Redesigning a Minibinder for a Phage Tail Protein

The target is phage tail protein X from Alphaproteobacteria, possibly one domain of it: MSDLYRTKEGDMVDAICWRYYAKGQQALAVERVYAANFGLADYGPILKAGITIVLPSLPYPKATPVIRLWGSKK
The starting minibinder, 93 residues long: DSFHFFIGGIAITIARRPRREYRRAGLPEISDDDLRRIAREVAREVRRRPRDGVQVFWKYVRIGDRVYLALPVVTRRGSRTTVEVFVYPLDDD

Modelled complex:
């Protein structure tokens, strides 16, 4: 099941995916979102407001490392 | 803001997040020189990945004592290759 998301000024797909999808699926989510939204890559990585993005469903995550969007501790 | 590079026939755009977002996370802002180096490293990896469609991968880039994690999004349509890169500065201990 897919959802629709209306972008806000300055949105980035990786941040949207971090908020919308389960942790540990970030790269797969980003890949699937770009694949499901023809021409999204033409907007650049920083999006204007008012773009409608399809957020596709993903399979349940496996036990994988979670990568935080900002910073990490060793 | 977005930084645009053209390296080896590959168009690469890298987002640098607003300074306040780096500050909130306790991380330094990414310099223009580091962005250029990351773009070169990403371009090298993209040339090794000729698959059509959309590909996403993780790439660590070390520049001196600074470490970055890059997430390039490669879109290949026929002969056109477009790359958008998200970058995360990491702590370096």
Nobody has made or tested any of these binders; every structure and every binding outcome here is a computer prediction.

1. We begin with two mutations: glutamate in place of Trp58 and glutamate in place of Tyr60. On the binder, Trp58 sits in a loop and packs against the target's Gln26, Ala27 and Ile67, while Tyr60 has no steady contact. The likely effect of the pair is that binding gets stronger, so both are kept. Glu58 now touches only Ile67, and the backbone of the binder's Val56 gains a hydrogen bond to target Glu31. That is less packing at position 58 and a better prediction, which the contacts don't fully explain.

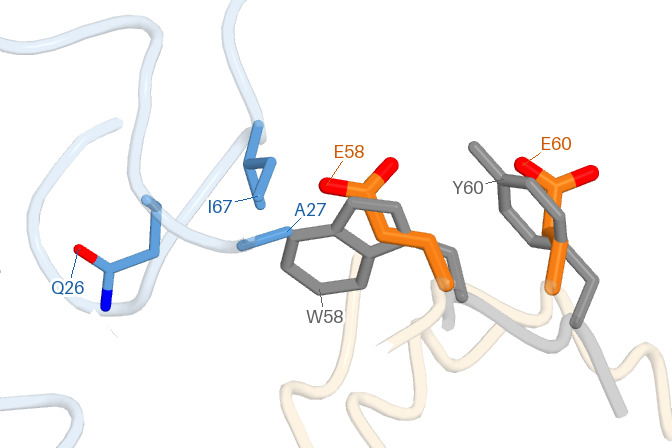
Glutamate in place of binder Trp58 and Tyr60, with the old side chains gray, the new ones orange, and target residues Gln26, Ala27 and Ile67 blue. The close-ups each come from a single predicted structure, whose polar contacts are dashed; a bond that most other predictions lack is treated as absent in the text.

2. Next, a change is made at two strand positions: alanine in place of Ser2 and isoleucine in place of Thr82. Ser2 only grazes the target's Pro45 and Ile46, and Thr82 touches nothing steadily. The predicted outcome for binding is an improvement, and both mutations stay. Ile82 now packs on target Ala41, and the binder's Arg77 settles against Phe38. A likely reason is that a greasy side chain suits the nonpolar surface at Ala41 better than threonine does.

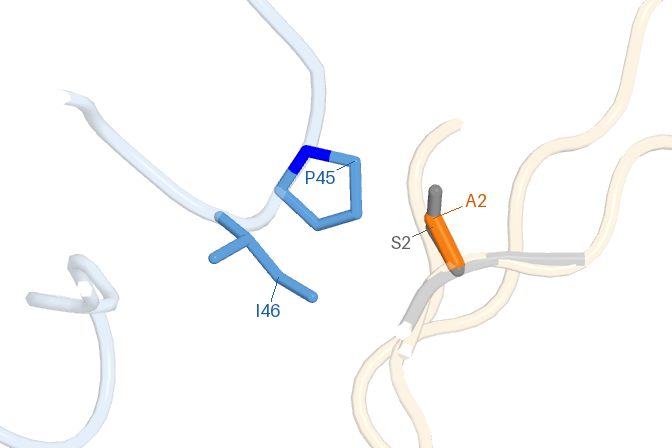
Alanine in place of binder Ser2, near target residues Pro45 and Ile46.

3. Now three at once: glutamate in place of Asp1, histidine in place of Gln55, and leucine in place of Tyr88. Asp1 brushes target Ile46 and Gln55 brushes Glu31. Tyr88 does more, with a hydrogen bond to Asp14 and packing on Ile67. With these three in place, predicted binding falls a long way, and we go back to the best design so far. The model can't settle on how this version docks, so there are no new contacts to read. Leucine can't make tyrosine's side-chain hydrogen bond, which may matter, but the three mutations can't be separated.

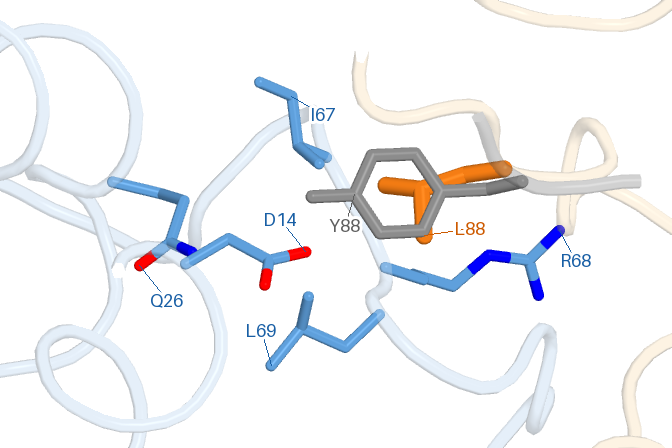
Leucine in place of binder Tyr88, laid onto the earlier design's pose, with target residues Asp14, Gln26, Ile67, Arg68 and Leu69.

4. What is modeled in this case is lysine in place of Phe86, together with glutamine in place of Asp91. Phe86 is on a strand, packed against the target's Asp14 and Pro45; Asp91 lightly touches Arg68. The pair appears to impair binding to the target severely, and neither is kept. Again no dependable docked arrangement emerges. Lysine trades a nonpolar ring for a charged chain, a plausible problem at a packed position, though Asp91 changed too.

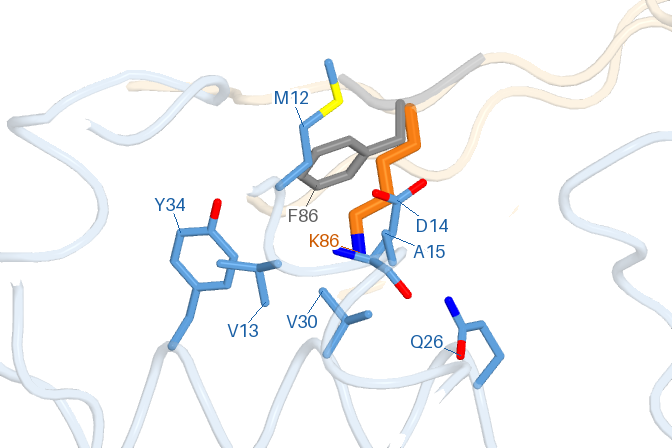
Lysine in place of binder Phe86, laid onto the earlier design's pose, with target residues Met12, Val13, Asp14, Ala15, Gln26, Val30 and Tyr34.

5. Glutamate in place of Arg77, asparagine in place of Glu84, serine in place of Asp93. Arg77 packs on target Phe38 and forms a salt bridge with Asp42. Glu84 hydrogen-bonds to Tyr34 and to the backbone of Gly44, and packs on Ala41, Gly44 and Pro45. Asp93 has no steady contact. The prediction: a better binder, and all three are carried forward. Asn84 keeps its packing on Gly44 and Pro45 and hydrogen-bonds to the backbone of Ala41. Glu77 merely grazes Phe38, Ser93 grazes Ser72, and the binder's Ala15 gains packing on Ile46. The Asp42 salt bridge is gone, so the gain comes despite that loss; which mutation supplies it is unclear.

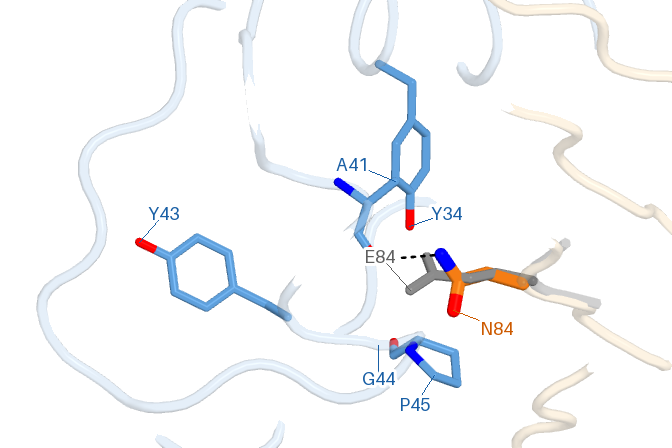
Asparagine in place of binder Glu84, with target residues Tyr34, Ala41, Tyr43, Gly44 and Pro45.

6. The next design carries alanine in place of Val54, phenylalanine in place of Leu69, and lysine in place of Val73. Val54 packs on the target's Glu31, Tyr34 and Ala35, Val73 packs on Tyr34, and Leu69 just reaches Ile67. The model says this trio weakens the interface with the target badly, so it is dropped. Ala54 now only skims Glu31, Phe69 touches nothing steadily, and Lys73 still lies on Tyr34. Elsewhere, Thr75 loses Ala41 and Arg80 loses its salt bridge with Asp42. Alanine is probably too small to fill valine's place, but it may not be the only fault.

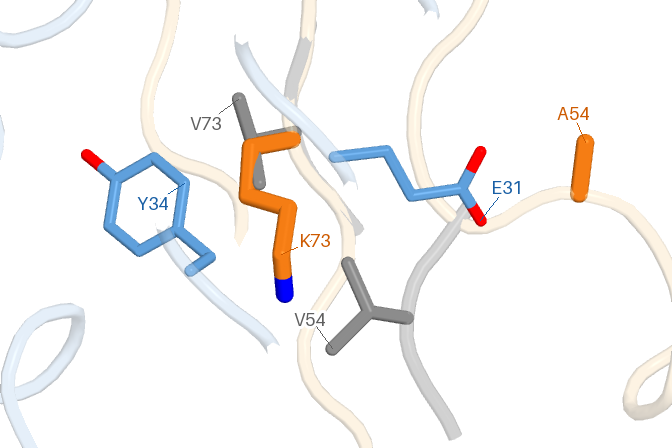
Alanine in place of binder Val54 and lysine in place of Val73, with the old binder laid onto the new pose and target residues Glu31 and Tyr34.

7. Lysine in place of Val73 comes back, this time with tyrosine in place of Phe86. Val73 packs on target Tyr34; Phe86 now packs on Met12, Asp14, Tyr34 and Pro45. The likely effect of the pair is that binding gets much weaker, and the best design so far stands. The model offers no trustworthy placement of this binder. A charged lysine may be a poor swap for a small nonpolar valine, but this design alone can't say which mutation does the harm.

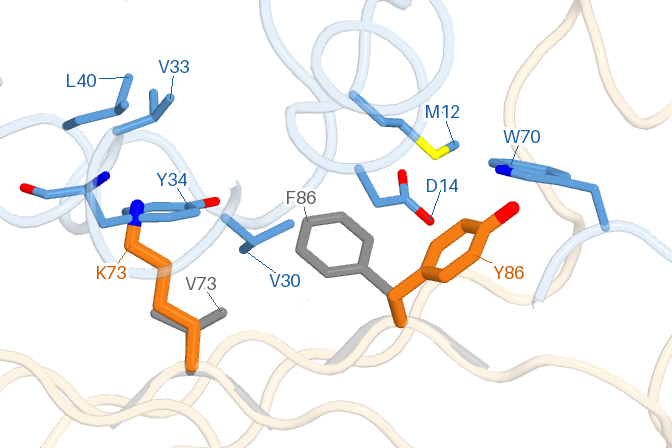
Tyrosine in place of binder Phe86 and lysine in place of Val73, laid onto the earlier design's pose, with target residues Met12, Asp14, Val30, Val33, Tyr34, Leu40 and Trp70.

8. A change is made that helps with that question: tyrosine in place of Phe86 again, now with methionine in place of Asp1, which only grazes target Ile46. Phe86 has the same four neighbors as before. The predicted outcome for binding is no real change, and the mutations are not carried forward. Tyr86 still packs on Met12, Asp14 and Pro45, and adds hydrogen bonds to Tyr34 and to the backbones of Val13 and Pro45. The binder's Leu71 loses Val30. Keeping an aromatic ring probably preserves most of what Phe86 does, which throws more suspicion on Lys73 in the previous design.

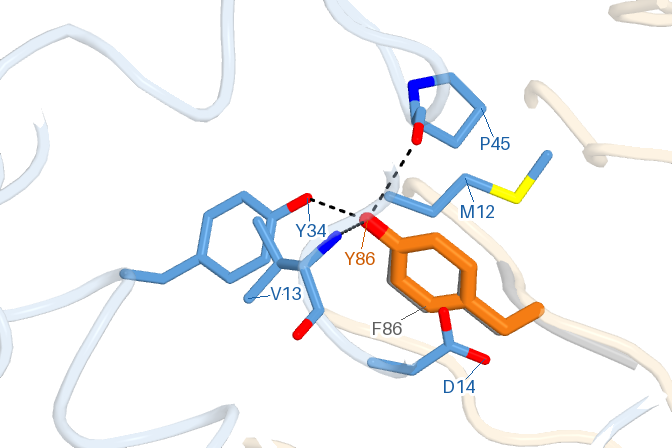
Tyrosine in place of binder Phe86, with target residues Met12, Val13, Asp14, Tyr34 and Pro45.

9. Here we have lysine in place of Glu58 and serine in place of Phe86. Glu58 barely meets target Ala27, whereas Phe86 packs on Met12, Asp14, Tyr34 and Pro45. With both in place, predicted binding falls sharply, and both are discarded. Ser86 keeps only a hydrogen bond to Asp14, and Lys58 has no steady contact. The binder shifts, Ala15 loses Met12, and Leu71 loses Ala27 and Val30. Serine is likely too small and polar to replace the ring.

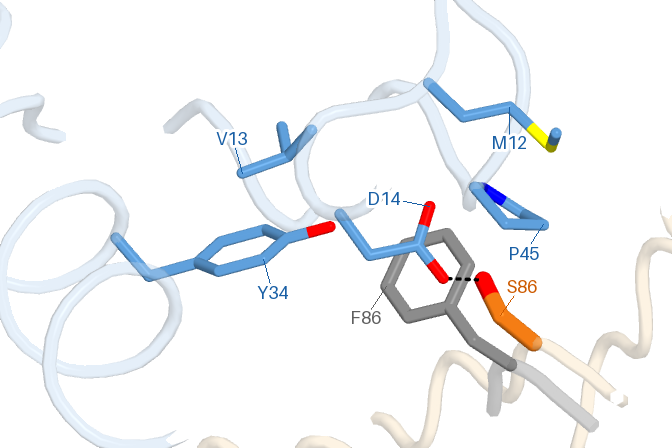
Serine in place of binder Phe86, with target residues Met12, Val13, Asp14, Tyr34 and Pro45.

10. What is modeled now is serine in place of Asn84 and glutamate in place of Phe86. Asn84 hydrogen-bonds to the backbone of target Ala41 and packs on Gly44 and Pro45, next to Phe86's patch of Met12, Asp14, Tyr34 and Pro45. The pair appears to impair binding to the target severely, so neither is kept. No reliable pose comes out. Glutamate loses the ring and puts a negative charge near Asp14, a likely handicap, although Ser84 may contribute.

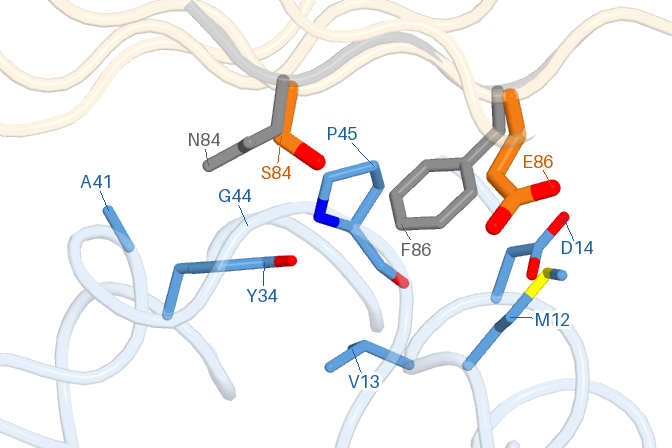
Glutamate in place of binder Phe86 and serine in place of Asn84, laid onto the earlier design's pose, with target residues Met12, Val13, Asp14, Tyr34, Ala41, Gly44 and Pro45.

11. Leucine in place of Ala15, methionine in place of Arg24. Ala15 packs on target Met12, Pro45 and Ile46; Arg24, on a helix, has no steady contact. The prediction: a worse binder, and the best design so far stays put. Leu15 touches the same three residues, and Met24 still touches none, but Tyr88 loses its packing on Asp14. Leucine's extra bulk may crowd a place that alanine fits, though the contacts give only a hint of that.

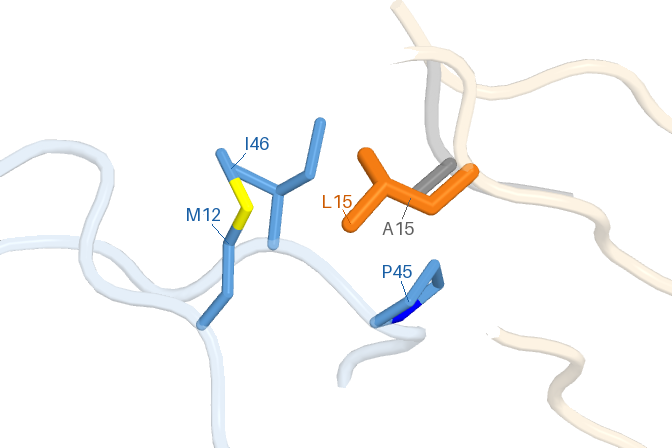
Leucine in place of binder Ala15, with target residues Met12, Pro45 and Ile46.

12. This time there is a single mutation: arginine in place of Glu77, which brings back the starting residue. Glu77 only skims target Phe38. The model says arginine strengthens the interface with the target, and it is carried forward. Arg77 packs properly on Phe38. Its longer side chain probably covers that ring better, and its positive charge should be more welcome near Asp42.

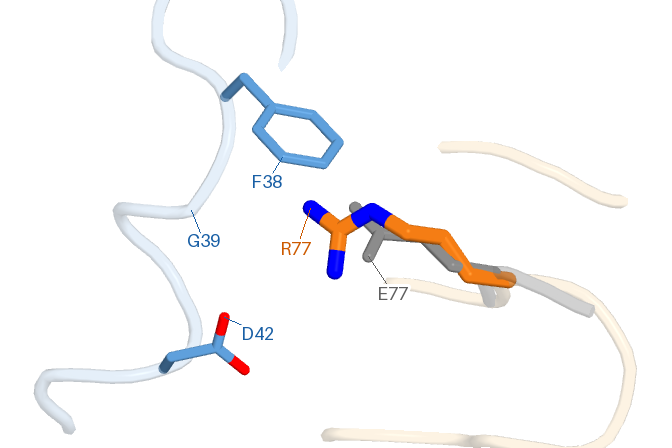
Arginine in place of binder Glu77, with target residues Phe38, Gly39 and Asp42.

13. Three mutations follow: serine in place of Ala2, glutamate in place of Arg80, and arginine in place of Phe86. Ala2 grazes target Ile46, Arg80 forms a salt bridge with Asp42, and Phe86 packs on Met12, Asp14, Tyr34 and Pro45. The likely effect is that binding gets far weaker, and all three are dropped. The model finds no convincing way to dock it. Glu80 would face Asp42 with a matching negative charge, and Arg86 gives up the ring; either could hurt.

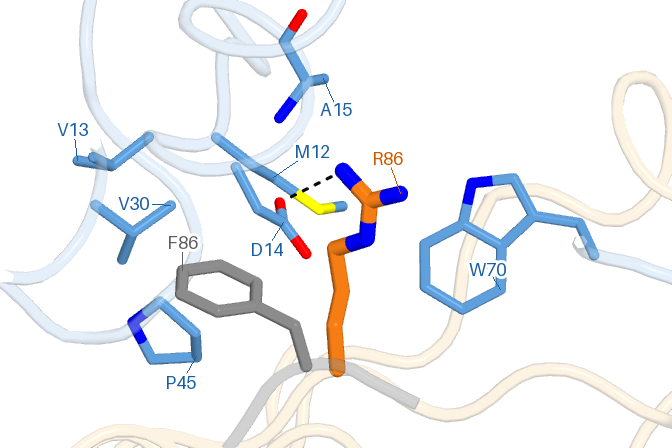
Arginine in place of binder Phe86, with target residues Met12, Val13, Asp14, Ala15, Val30, Pro45 and Trp70.

14. A single change is made to the binder: histidine in place of Val56. This valine packs on the target's Ala27, Val30 and Glu31, and its backbone hydrogen-bonds to Glu31. The predicted outcome for binding is a steep decline, and valine stays. His56 still packs on all three and even adds a side-chain hydrogen bond to the backbone of Ala27. But the binder shifts: Arg17 loses its salt bridge with Asp14, Leu71 loses Ala27, and Phe86 loses Tyr34. A larger, more polar side chain probably doesn't fit here without disturbing its neighbors.

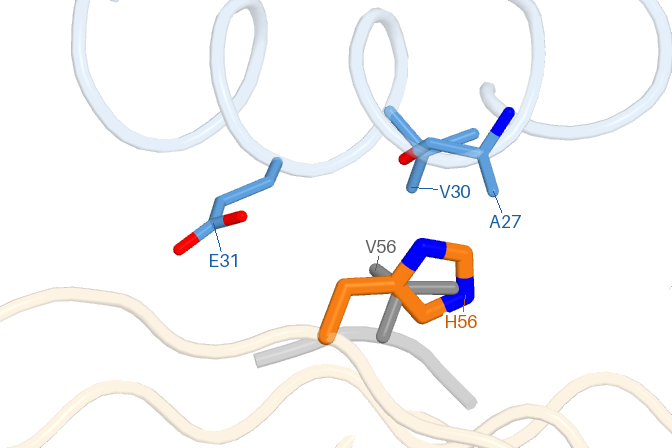
Histidine in place of binder Val56, with target residues Ala27, Val30 and Glu31.

15. Now tryptophan goes in place of both Val73 and Phe86. Val73 packs on target Tyr34, and Phe86 on Met12, Asp14, Tyr34 and Pro45. With both tryptophans in place, predicted binding falls dramatically, and the best design so far is unchanged. No settled pose appears. Both positions stay nonpolar, so excess size is the likelier trouble, at one site or both.

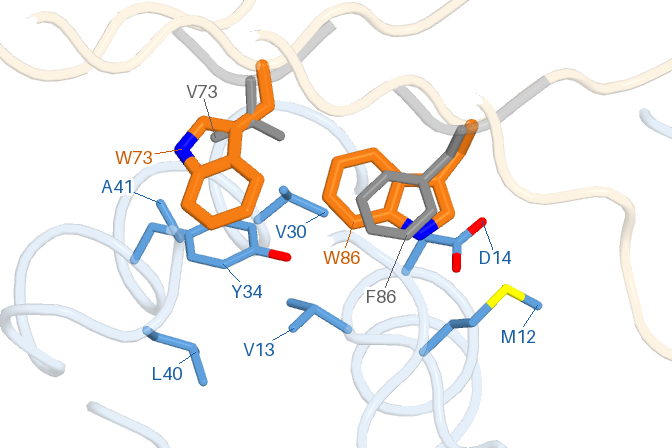
Tryptophan in place of binder Phe86 and Val73, with target residues Met12, Val13, Asp14, Val30, Tyr34, Leu40 and Ala41.

16. What is modeled here is serine in place of Thr13 and proline in place of Glu21. Thr13 packs on target Pro45; Glu21, on a helix, has no steady contact. Together they appear to impair binding to the target, and neither is kept. Ser13 still packs on Pro45, while Pro21 packs on the target's Trp18 and Trp70 and its backbone hydrogen-bonds to Trp18. Ala2 gains Pro45 and Arg19 gains Met12. Yet the binder shifts, Arg17 loses both Met12 and its salt bridge with Asp14, and Leu71 loses Ala27. The new contacts probably don't repay the lost ones.

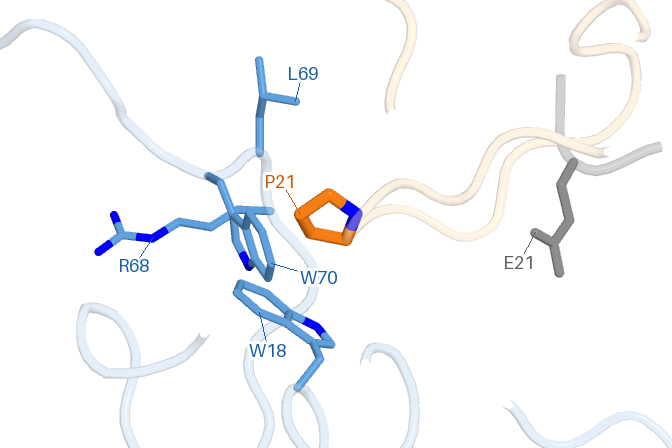
Proline in place of binder Glu21, with the old binder laid onto the new pose and target residues Trp18, Arg68, Leu69 and Trp70.

So the overall best is the design that came out of the twelfth trial, predicted to bind far better than the start. It carries Ala2, Glu58, Glu60, Ile82, Asn84 and Ser93, with Arg77 back as it began: DAFHFFIGGIAITIARRPRREYRRAGLPEISDDDLRRIAREVAREVRRRPRDGVQVFEKEVRIGDRVYLALPVVTRRGSRTIVNVFVYPLDDS

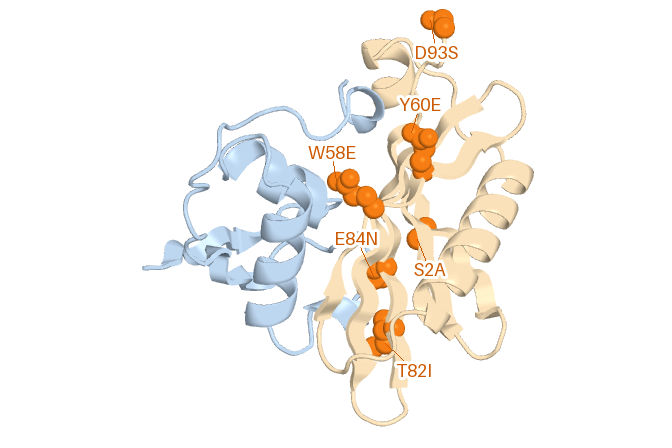
The whole final complex, with the target pale blue, the binder pale orange, and side chains that differ from the start shown as orange spheres.

What does this target want from a binder? The predictions favor an aromatic ring of moderate size at position 86, against Met12, Asp14, Tyr34 and Pro45. Phenylalanine serves, and tyrosine looks about as good; charged residues, serine and tryptophan all appear in designs that fall badly, though always with other mutations.

Along Ala27, Val30, Glu31 and Tyr34, they favor compact nonpolar side chains. Valine at 56 has the clearest support, because histidine was tried there alone. Valine at 54 and 73 is favored with less certainty: alanine at 54, and lysine or tryptophan at 73, failed only in company. At 15, small alanine seems preferable to leucine, with the same caution.

Near Phe38 and Asp42, arginine suits position 77, as the single swap from glutamate shows. Arginine at 80 makes a salt bridge with Asp42, so a negative charge there looks unwise. Isoleucine at 82 offers Ala41 a nonpolar partner, and asparagine at 84 fits beside Gly44 and Pro45, but both arrived with other mutations. Tyrosine at 88 and arginine at 17 both engage Asp14 and are sensible to keep.

Finally, position 58 doesn't seem to need a large aromatic. And counting contacts isn't enough: histidine at 56 and proline at 21 both gain some, while the binder shifts and predicted binding drops.